Mutating a minibinder against a phenylalanine-tRNA ligase B5 domain

The target was the B5 domain of the phenylalanine-tRNA ligase beta subunit from Methanococcus aeolicus.

Target sequence: LTPDSAEITIDEINTRLGLNLNAGEIIACLKKARYDAQYSYEDENIKITIPAYRTDILNNMDIIKDVAINYGYENFNG

Starting binder: NRLVRKLFQMIKFLLHLARTFLGEDTAKIYIHKIQELEKIVEENADSDSDESREKLYEAQRALFELLTEIFSQ

Computed backbone of the complex, before any changes:
């Protein structure tokens, strides 16, 4: 079974990646990776919709990897 | 030099990822590869020649390839 949504905190992403991204930067990376994402002030986390064709996304670490890759594209290629 | 600064930032990021996401033996292999590319960037950081710029672009492409490889482990 693969989930269709996920929740991840900003701190969880930054701690794993060694970065200091804000919610907007993280959401931009996620949207470039074809997720939908919104910040939830009530839950203080990012609510993520996983595209149905992404059957390879099994847990939050898989999503964090996509943030890392798209962060790399945005910051290394100009 | 903006390209050089971005390459050193990428190197620092990749070293962190290798240490965080890979097992010890695999991490050592990738750290070595990243450090070899770091040396190329250092050797070409102060040159304005076409040859040096090409080496910096080659290092950029190789570093990006390593980024995707780390997550294929």
């Amino acid at each position: 079974l693969t989930p269709d949504s996920a929740e991840i905190t900003i701190d969880e992403i930054n701690t794993r990646l060694g970065l200091n991204l804000n919610a907007g930067e993280i959401i931009a990376c996620l949207k470039k990776a074809r997720y939908d994402a919104q910040y939830s002030y009530e839950d203080e986390n990012i609510k993520i919709t996983i595209p149905a064709y992404r059957t390879d996304i099994l847990n939050n670490m898989d999503i964090i990897k996509d943030v890392a890759i798209n962060y790399g594209y945005e910051n290394f290629n100009g | 030099n903006r390209l050089v600064r971005k390459l050193f930032q990428m190197i620092k990021f990749l070293l962190h990822l290798a240490r965080t996401f890979l097992g010890e033996d695999t991490a050592k292999i990738y750290i070595h590869k990243i450090q070899e590319l770091e040396k190329i960037v250092e050797e070409n950081a102060d040159s304005d020649s076409d040859e040096s710029r090409e080496k910096l672009y080659e290092a950029q492409r190789a570093l990006f390839e390593l980024l995707t490889e780390i997550f294929s482990q």

Structures and outcomes alike were computed, with each effect on binding judged from a predicted interface rather than measured.

1. The first round changed the binder's glutamine 9 and phenylalanine 13, both in helix 1, to methionine. Gln9 had grazed target Phe76, while Phe13 lay against target Leu19, Ala68, Tyr71 and Phe76. The variant ranked about level with the parent, meaning the best design so far, and was set aside. Both methionines met target Tyr71, and Met13 traded Phe76 for target Leu17, so gains and losses may have cancelled.

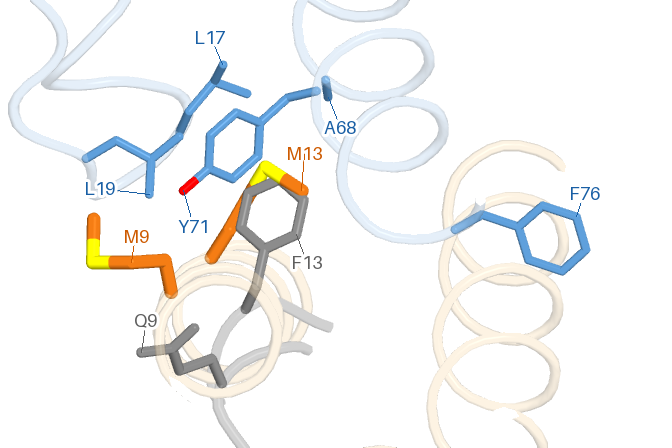
Glutamine 9 and phenylalanine 13 to methionine, with old side chains gray, new ones orange, and target residues including Tyr71 and Phe76 blue. The close-ups each come from a single predicted structure, whose polar contacts are dashed; the text follows the consensus of the predictions, so the two can differ.

2. Next came threonine 20 to tryptophan in helix 1 and phenylalanine 64 to tyrosine in helix 3. Thr20 had brushed target Arg16, and Phe64 had rested on target Tyr73 and Phe76. The modelled interface deteriorated. Trp20 hydrogen-bonded to the target backbone and Tyr64 to Tyr73, but the binder shifted and its Phe13 lost target Ala68 and Phe76. The new bonds apparently did not repay the disturbed packing.

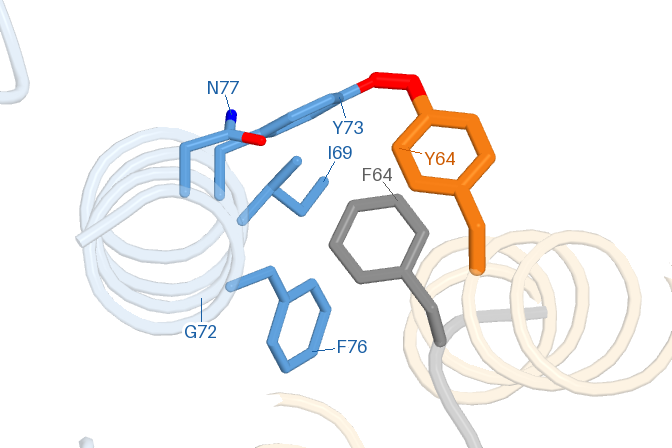
Phenylalanine 64 to tyrosine, beside target Tyr73 and Phe76.

3. This round mutated phenylalanine 71 to glutamine in helix 3, where the ring had covered target Lys65, Ala68 and Ile69. The design ranked far lower. It could not be placed reliably on the target, but a polar amide plausibly suited this largely nonpolar patch poorly.

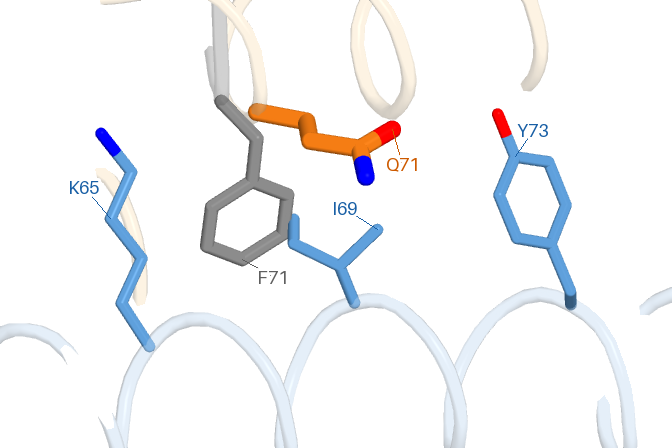
Phenylalanine 71 to glutamine near target Lys65 and Ile69, with the old binder laid onto the new pose.

4. Methionine 10 to leucine, in helix 1, accompanied phenylalanine 71 to leucine. Met10 had touched target Phe76, and Phe71 the patch around target Ala68. The modelled interface improved, and this became the parent. Both leucines kept those contacts, and binder Leu67 reached target Ile69, although binder Gln60 lost its hydrogen bond to the Phe76 backbone. Neither mutation could be credited alone, but position 71 evidently did not need a ring.

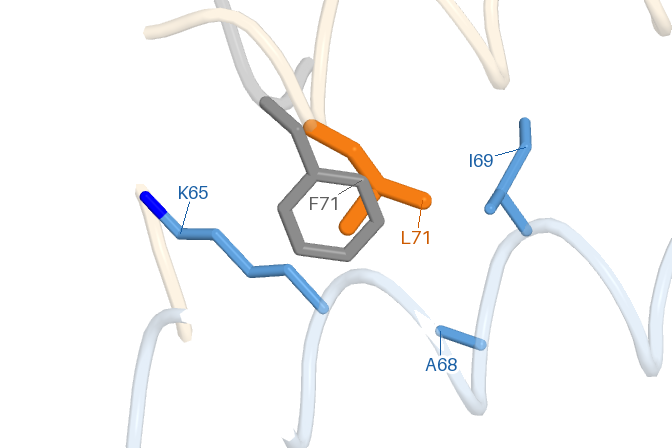
Phenylalanine 71 to leucine, with target Lys65, Ala68 and Ile69.

5. Four mutations came together: lysine 6 to methionine, glutamine 9 to arginine, leucine 10 to phenylalanine and aspartate 46 to asparagine. The first three sites had contacted target Phe76, with Lys6 also bonding to the backbone of target Asn75; Asp46, in a loop, had no steady partner. The variant outperformed the parent in silico and replaced it. Met6, Arg9 and Phe10 gathered around Phe76, Gln60 regained its bond, and binder Leu17 met target Leu17. Aromatic packing by Phe10 may have helped, though this round did not isolate it.

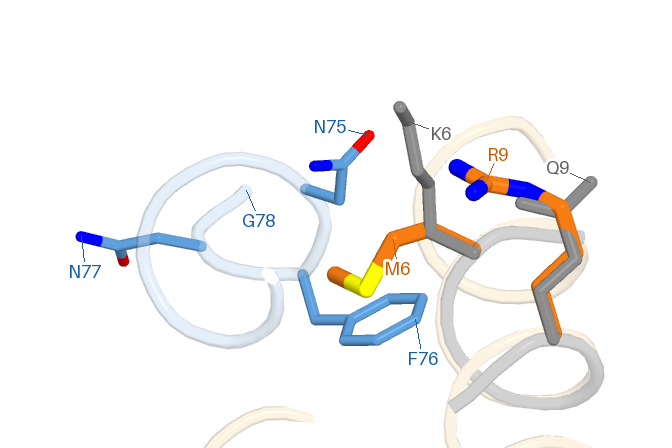
Lysine 6 to methionine and glutamine 9 to arginine, near target Asn75 and Phe76.

6. Leucine 15 to lysine altered a helix 1 site with no lasting target contact. The design ranked slightly higher, and the mutation was carried forward. Lys15 had no steady partner either, so contacts did not explain the gain; a charged side chain may simply have suited solvent better.

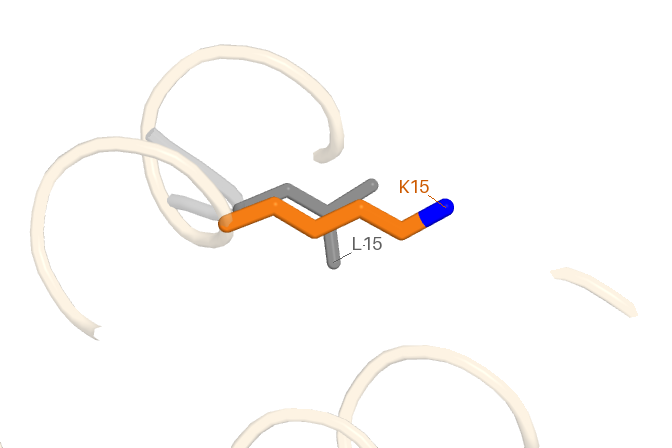
Leucine 15 to lysine, with no target residue close enough to draw.

7. Phenylalanine 64 to leucine replaced a ring that by now spanned target Gly72, Tyr73, Phe76 and Asn77. The modelled interface deteriorated slightly. Leu64 kept only Tyr73 and Asn77, while binder Leu67 picked up Gly72 and Tyr73, perhaps cushioning the loss.

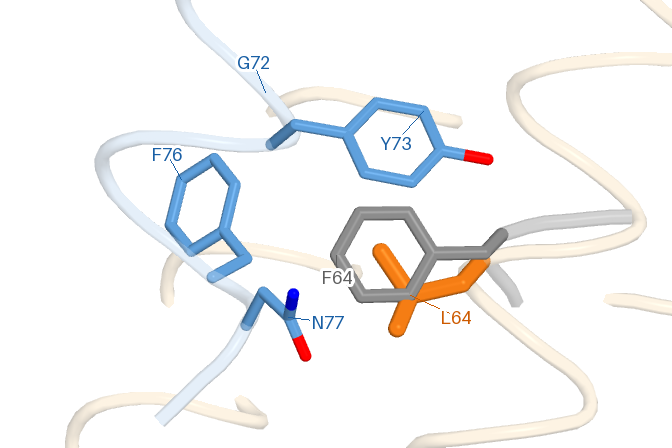
Phenylalanine 64 to leucine, among target Gly72, Tyr73, Phe76 and Asn77.

8. Arginine 9 to isoleucine was paired with phenylalanine 64 to methionine, at two sites that shared target Phe76. The pair underperformed in silico. Both still touched Phe76, but Met64 missed target Gly72 and Asn77. A flexible chain may have filled this site less well than a flat ring, though Ile9 could also have contributed.

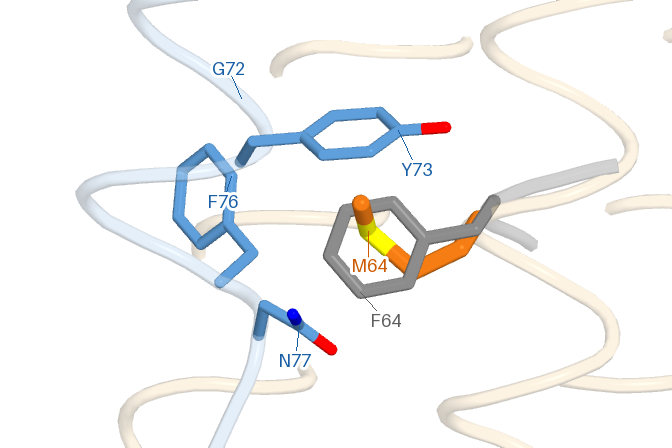
Phenylalanine 64 to methionine, with target Gly72, Tyr73, Phe76 and Asn77.

9. Phenylalanine 10 to valine changed another neighbor of target Phe76. This design ranked far below the parent. Val10 still reached Phe76, but binder Met6 and Arg9 no longer did. The large ring had probably organized that cluster, and valine is also less favorable in a helix.

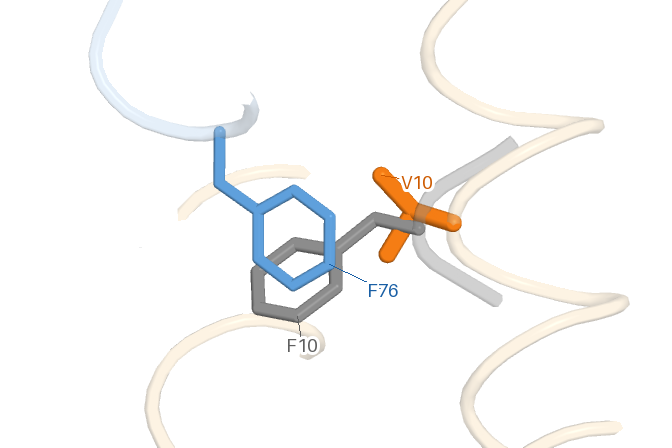
Phenylalanine 10 to valine, beside target Phe76.

10. The next round combined phenylalanine 21 to tryptophan with phenylalanine 64 to threonine. Phe21, in helix 1, had nestled against target Leu17, Met61 and Lys65, and Phe64 against target Tyr73 and its neighbors. The modelled interface deteriorated sharply. Trp21 left Leu17, reached target Ile64 and bonded to the backbone of target Arg16, while Thr64 retained only Tyr73. Either change in packing could have been responsible.

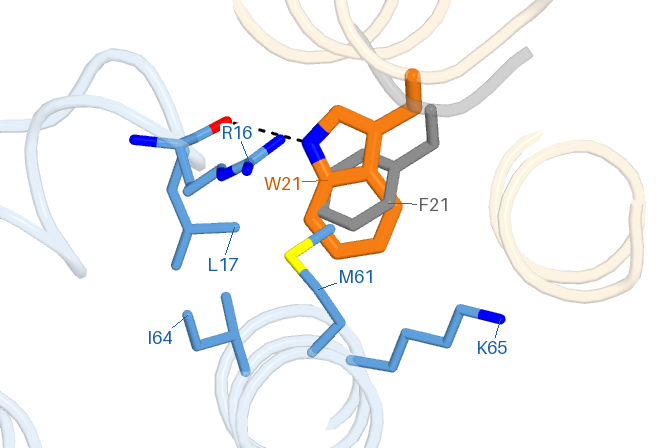
Phenylalanine 21 to tryptophan, with target Arg16, Leu17, Met61, Ile64 and Lys65.

11. Arginine 9 to serine and phenylalanine 10 to leucine altered two residues lying against target Phe76. The variant underperformed by a wide margin in silico. Both replacements still touched Phe76, but binder Leu17 and Phe64 each lost some packing. As with valine, a smaller residue at position 10 may have been costly, although the serine's share was unknown.

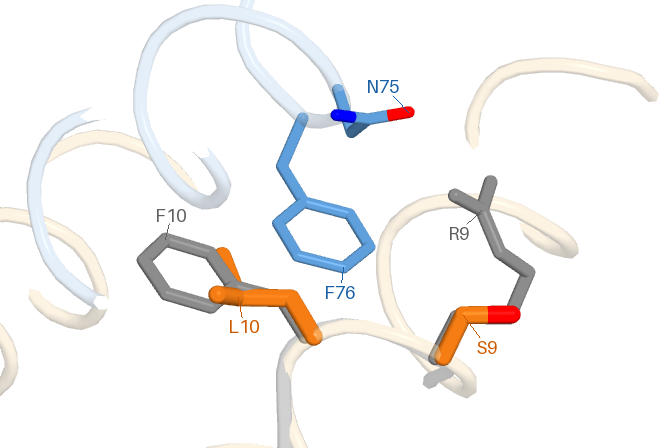
Arginine 9 to serine and phenylalanine 10 to leucine, near target Asn75 and Phe76.

12. Phenylalanine 64 to histidine exchanged the ring lying on target Gly72, Tyr73, Phe76 and Asn77. The result ranked lower. His64 hydrogen-bonded to Asn77 and the Phe76 backbone but lost Gly72, suggesting that nonpolar coverage mattered more here than added polar bonds.

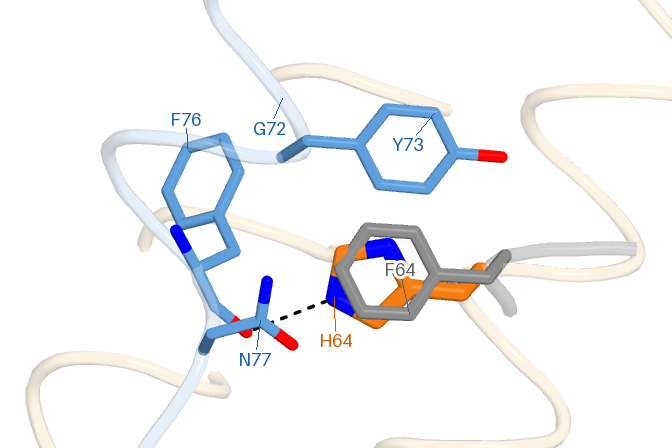
Phenylalanine 64 to histidine, among target Gly72, Tyr73, Phe76 and Asn77.

13. This round took histidine 16 to methionine, phenylalanine 21 to tyrosine, phenylalanine 64 to leucine and threonine 68 to valine. His16, in helix 1, had bonded to the backbone of target Arg16 and Gly18. The phenylalanines had occupied their usual patches, and Thr68, in helix 3, had skimmed target Ile69 and Tyr73. The design ranked far lower. No trustworthy binding arrangement emerged, so the cause was unclear, although methionine could not have reproduced the histidine's hydrogen bonds.

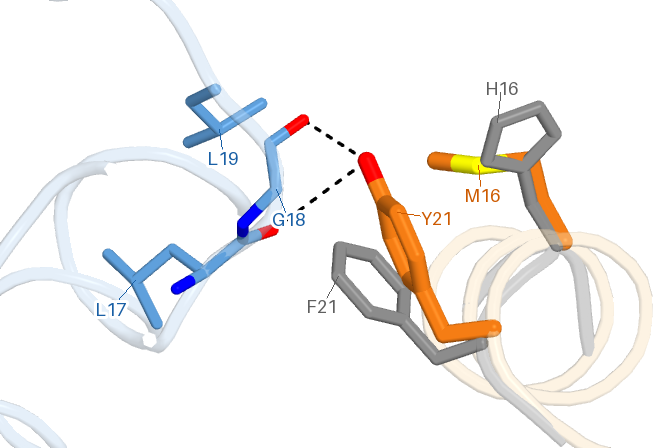
Histidine 16 to methionine and phenylalanine 21 to tyrosine near target Leu17, Gly18 and Leu19, with the old binder laid onto the new pose.

14. Histidine 16 to tyrosine and phenylalanine 21 to tryptophan came with leucine 67 to methionine and threonine 68 to leucine. The first pair had shared target Leu17; Leu67 had pressed on target Ile69, which Thr68 only grazed. The modelled interface deteriorated greatly. Tyr16 bonded to the target backbone at Thr15 instead of Arg16 and Gly18, Trp21 again left Leu17, and Met67 and Leu68 both touched Ile69. The larger rings may have displaced helix 1, since binder Arg9 and Phe13 lost target Phe76.

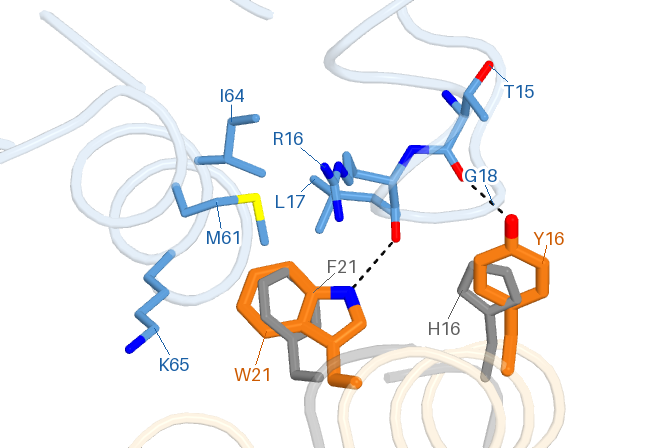
Histidine 16 to tyrosine and phenylalanine 21 to tryptophan, near target Thr15, Arg16, Leu17 and Met61.

15. Phenylalanine 21 to tryptophan was then made alone, at the site touching target Leu17, Met61 and Lys65. It underperformed heavily in silico. Trp21 again swapped Leu17 for target Ile64 and a backbone bond to Arg16, and binder Arg9 and Phe13 again came off target Phe76. Its bulk probably disturbed the seating of helix 1, and it could have accounted for much of the decline in rounds 10 and 14.

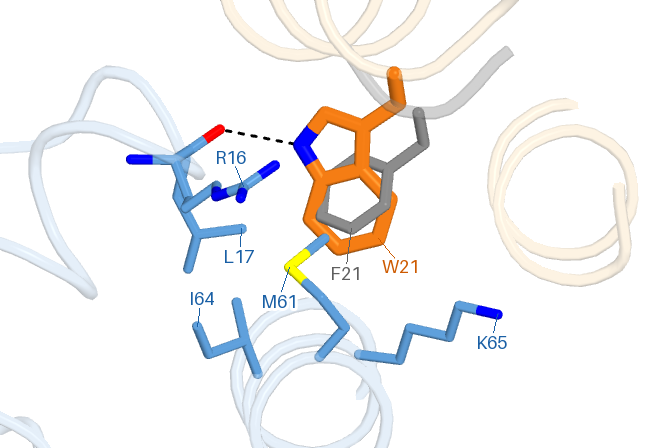
Phenylalanine 21 to tryptophan, beside target Arg16, Leu17, Met61, Ile64 and Lys65.

16. Threonine 20 to valine was joined by isoleucine 40 to valine. Thr20 had leaned on target Arg16, while Ile40, in helix 2, had no consistent target contact. The ranking was essentially unchanged, and the parent stayed. Val20, similar in shape to threonine, kept the Arg16 contact, suggesting that the hydroxyl was dispensable.

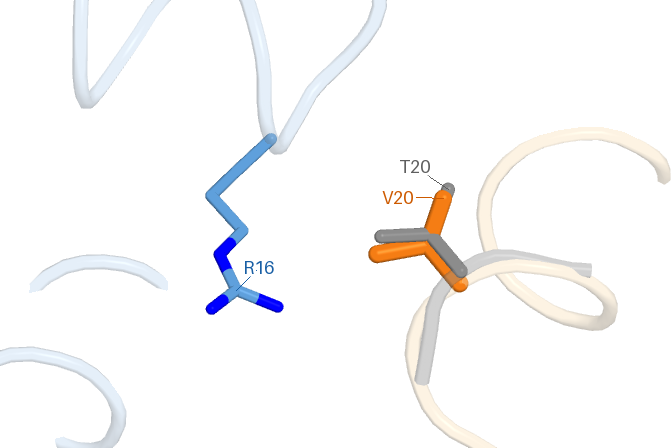
Threonine 20 to valine, next to target Arg16.

17. Arginine 9 to proline came with histidine 32 to serine. Arg9 had rested on target Phe76, and His32, in helix 2, lacked a steady target partner. The variant ranked slightly lower. Pro9 scarcely reached Phe76 and may have strained the helix, while new contacts from binder Met6 to target Asn77 and Gly78 perhaps compensated in part.

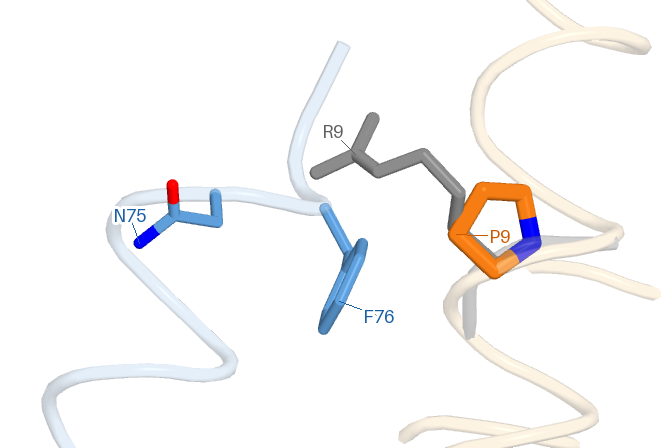
Arginine 9 to proline, near target Asn75 and Phe76.

18. Leucine 71 to tyrosine changed a residue that had covered target Lys65, Ala68 and Ile69 and bonded to Lys65 through its own backbone. The modelled interface held about level, and the parent was retained. Tyr71 kept Lys65 and Ile69, lost Ala68 and hydrogen-bonded to target Asp66. Unlike glutamine, it probably supplied enough nonpolar surface alongside its polar group.

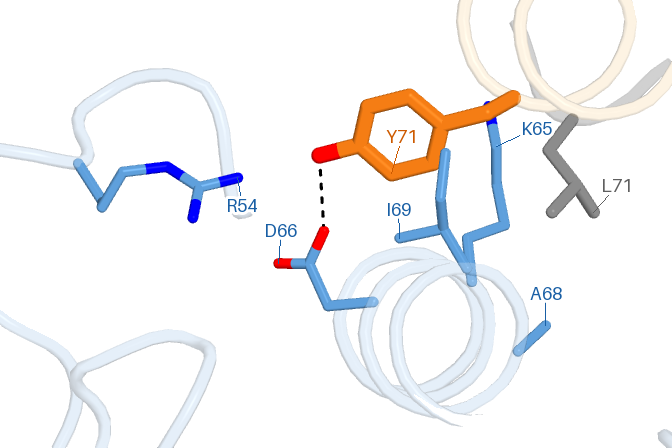
Leucine 71 to tyrosine, with target Lys65, Asp66, Ala68 and Ile69.

The best design was the one from round 6, which ranked far higher than the start and had a confidently predicted interface. Its new residues were Met6, Arg9, Phe10, Lys15, Asn46 and Leu71.

Final binder: NRLVRMLFRFIKFLKHLARTFLGEDTAKIYIHKIQELEKIVEENANSDSDESREKLYEAQRALFELLTEILSQ

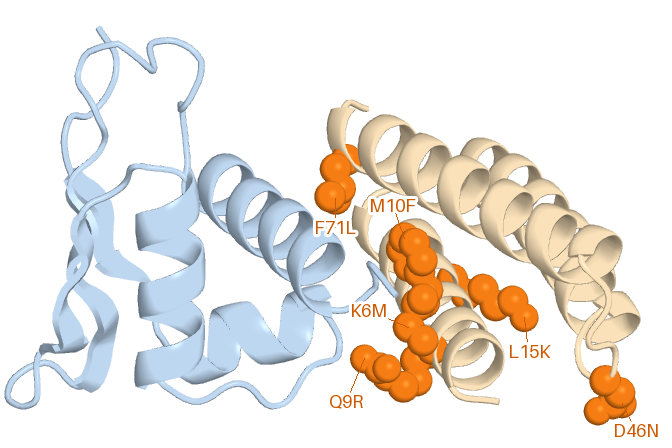
The final complex, with the target pale blue, the binder pale orange and side chains that differ from the start as orange spheres.

Against this target, the predictions favored a largely nonpolar face built from binder helices 1 and 3. Target Phe76 was its hub, surrounded by binder Met6, Arg9, Phe10, Phe13 and Phe64, with Gln60 bonding to its backbone. Phenylalanine was preferred at positions 10 and 64, although leucine at 64 cost little. Farther along helix 1, Phe21 fitted against target Leu17, Met61 and Lys65, and His16 bonded to the target backbone, though its importance was never tested alone. Binder Leu67 and Leu71 covered target Ile69, and position 71 accepted leucine or an aromatic ring.

The predictions argued most strongly against valine at binder position 10, tryptophan at 21 and glutamine at 71. Where a mutation traded nonpolar packing for new hydrogen bonds, the modelled interface at best held level.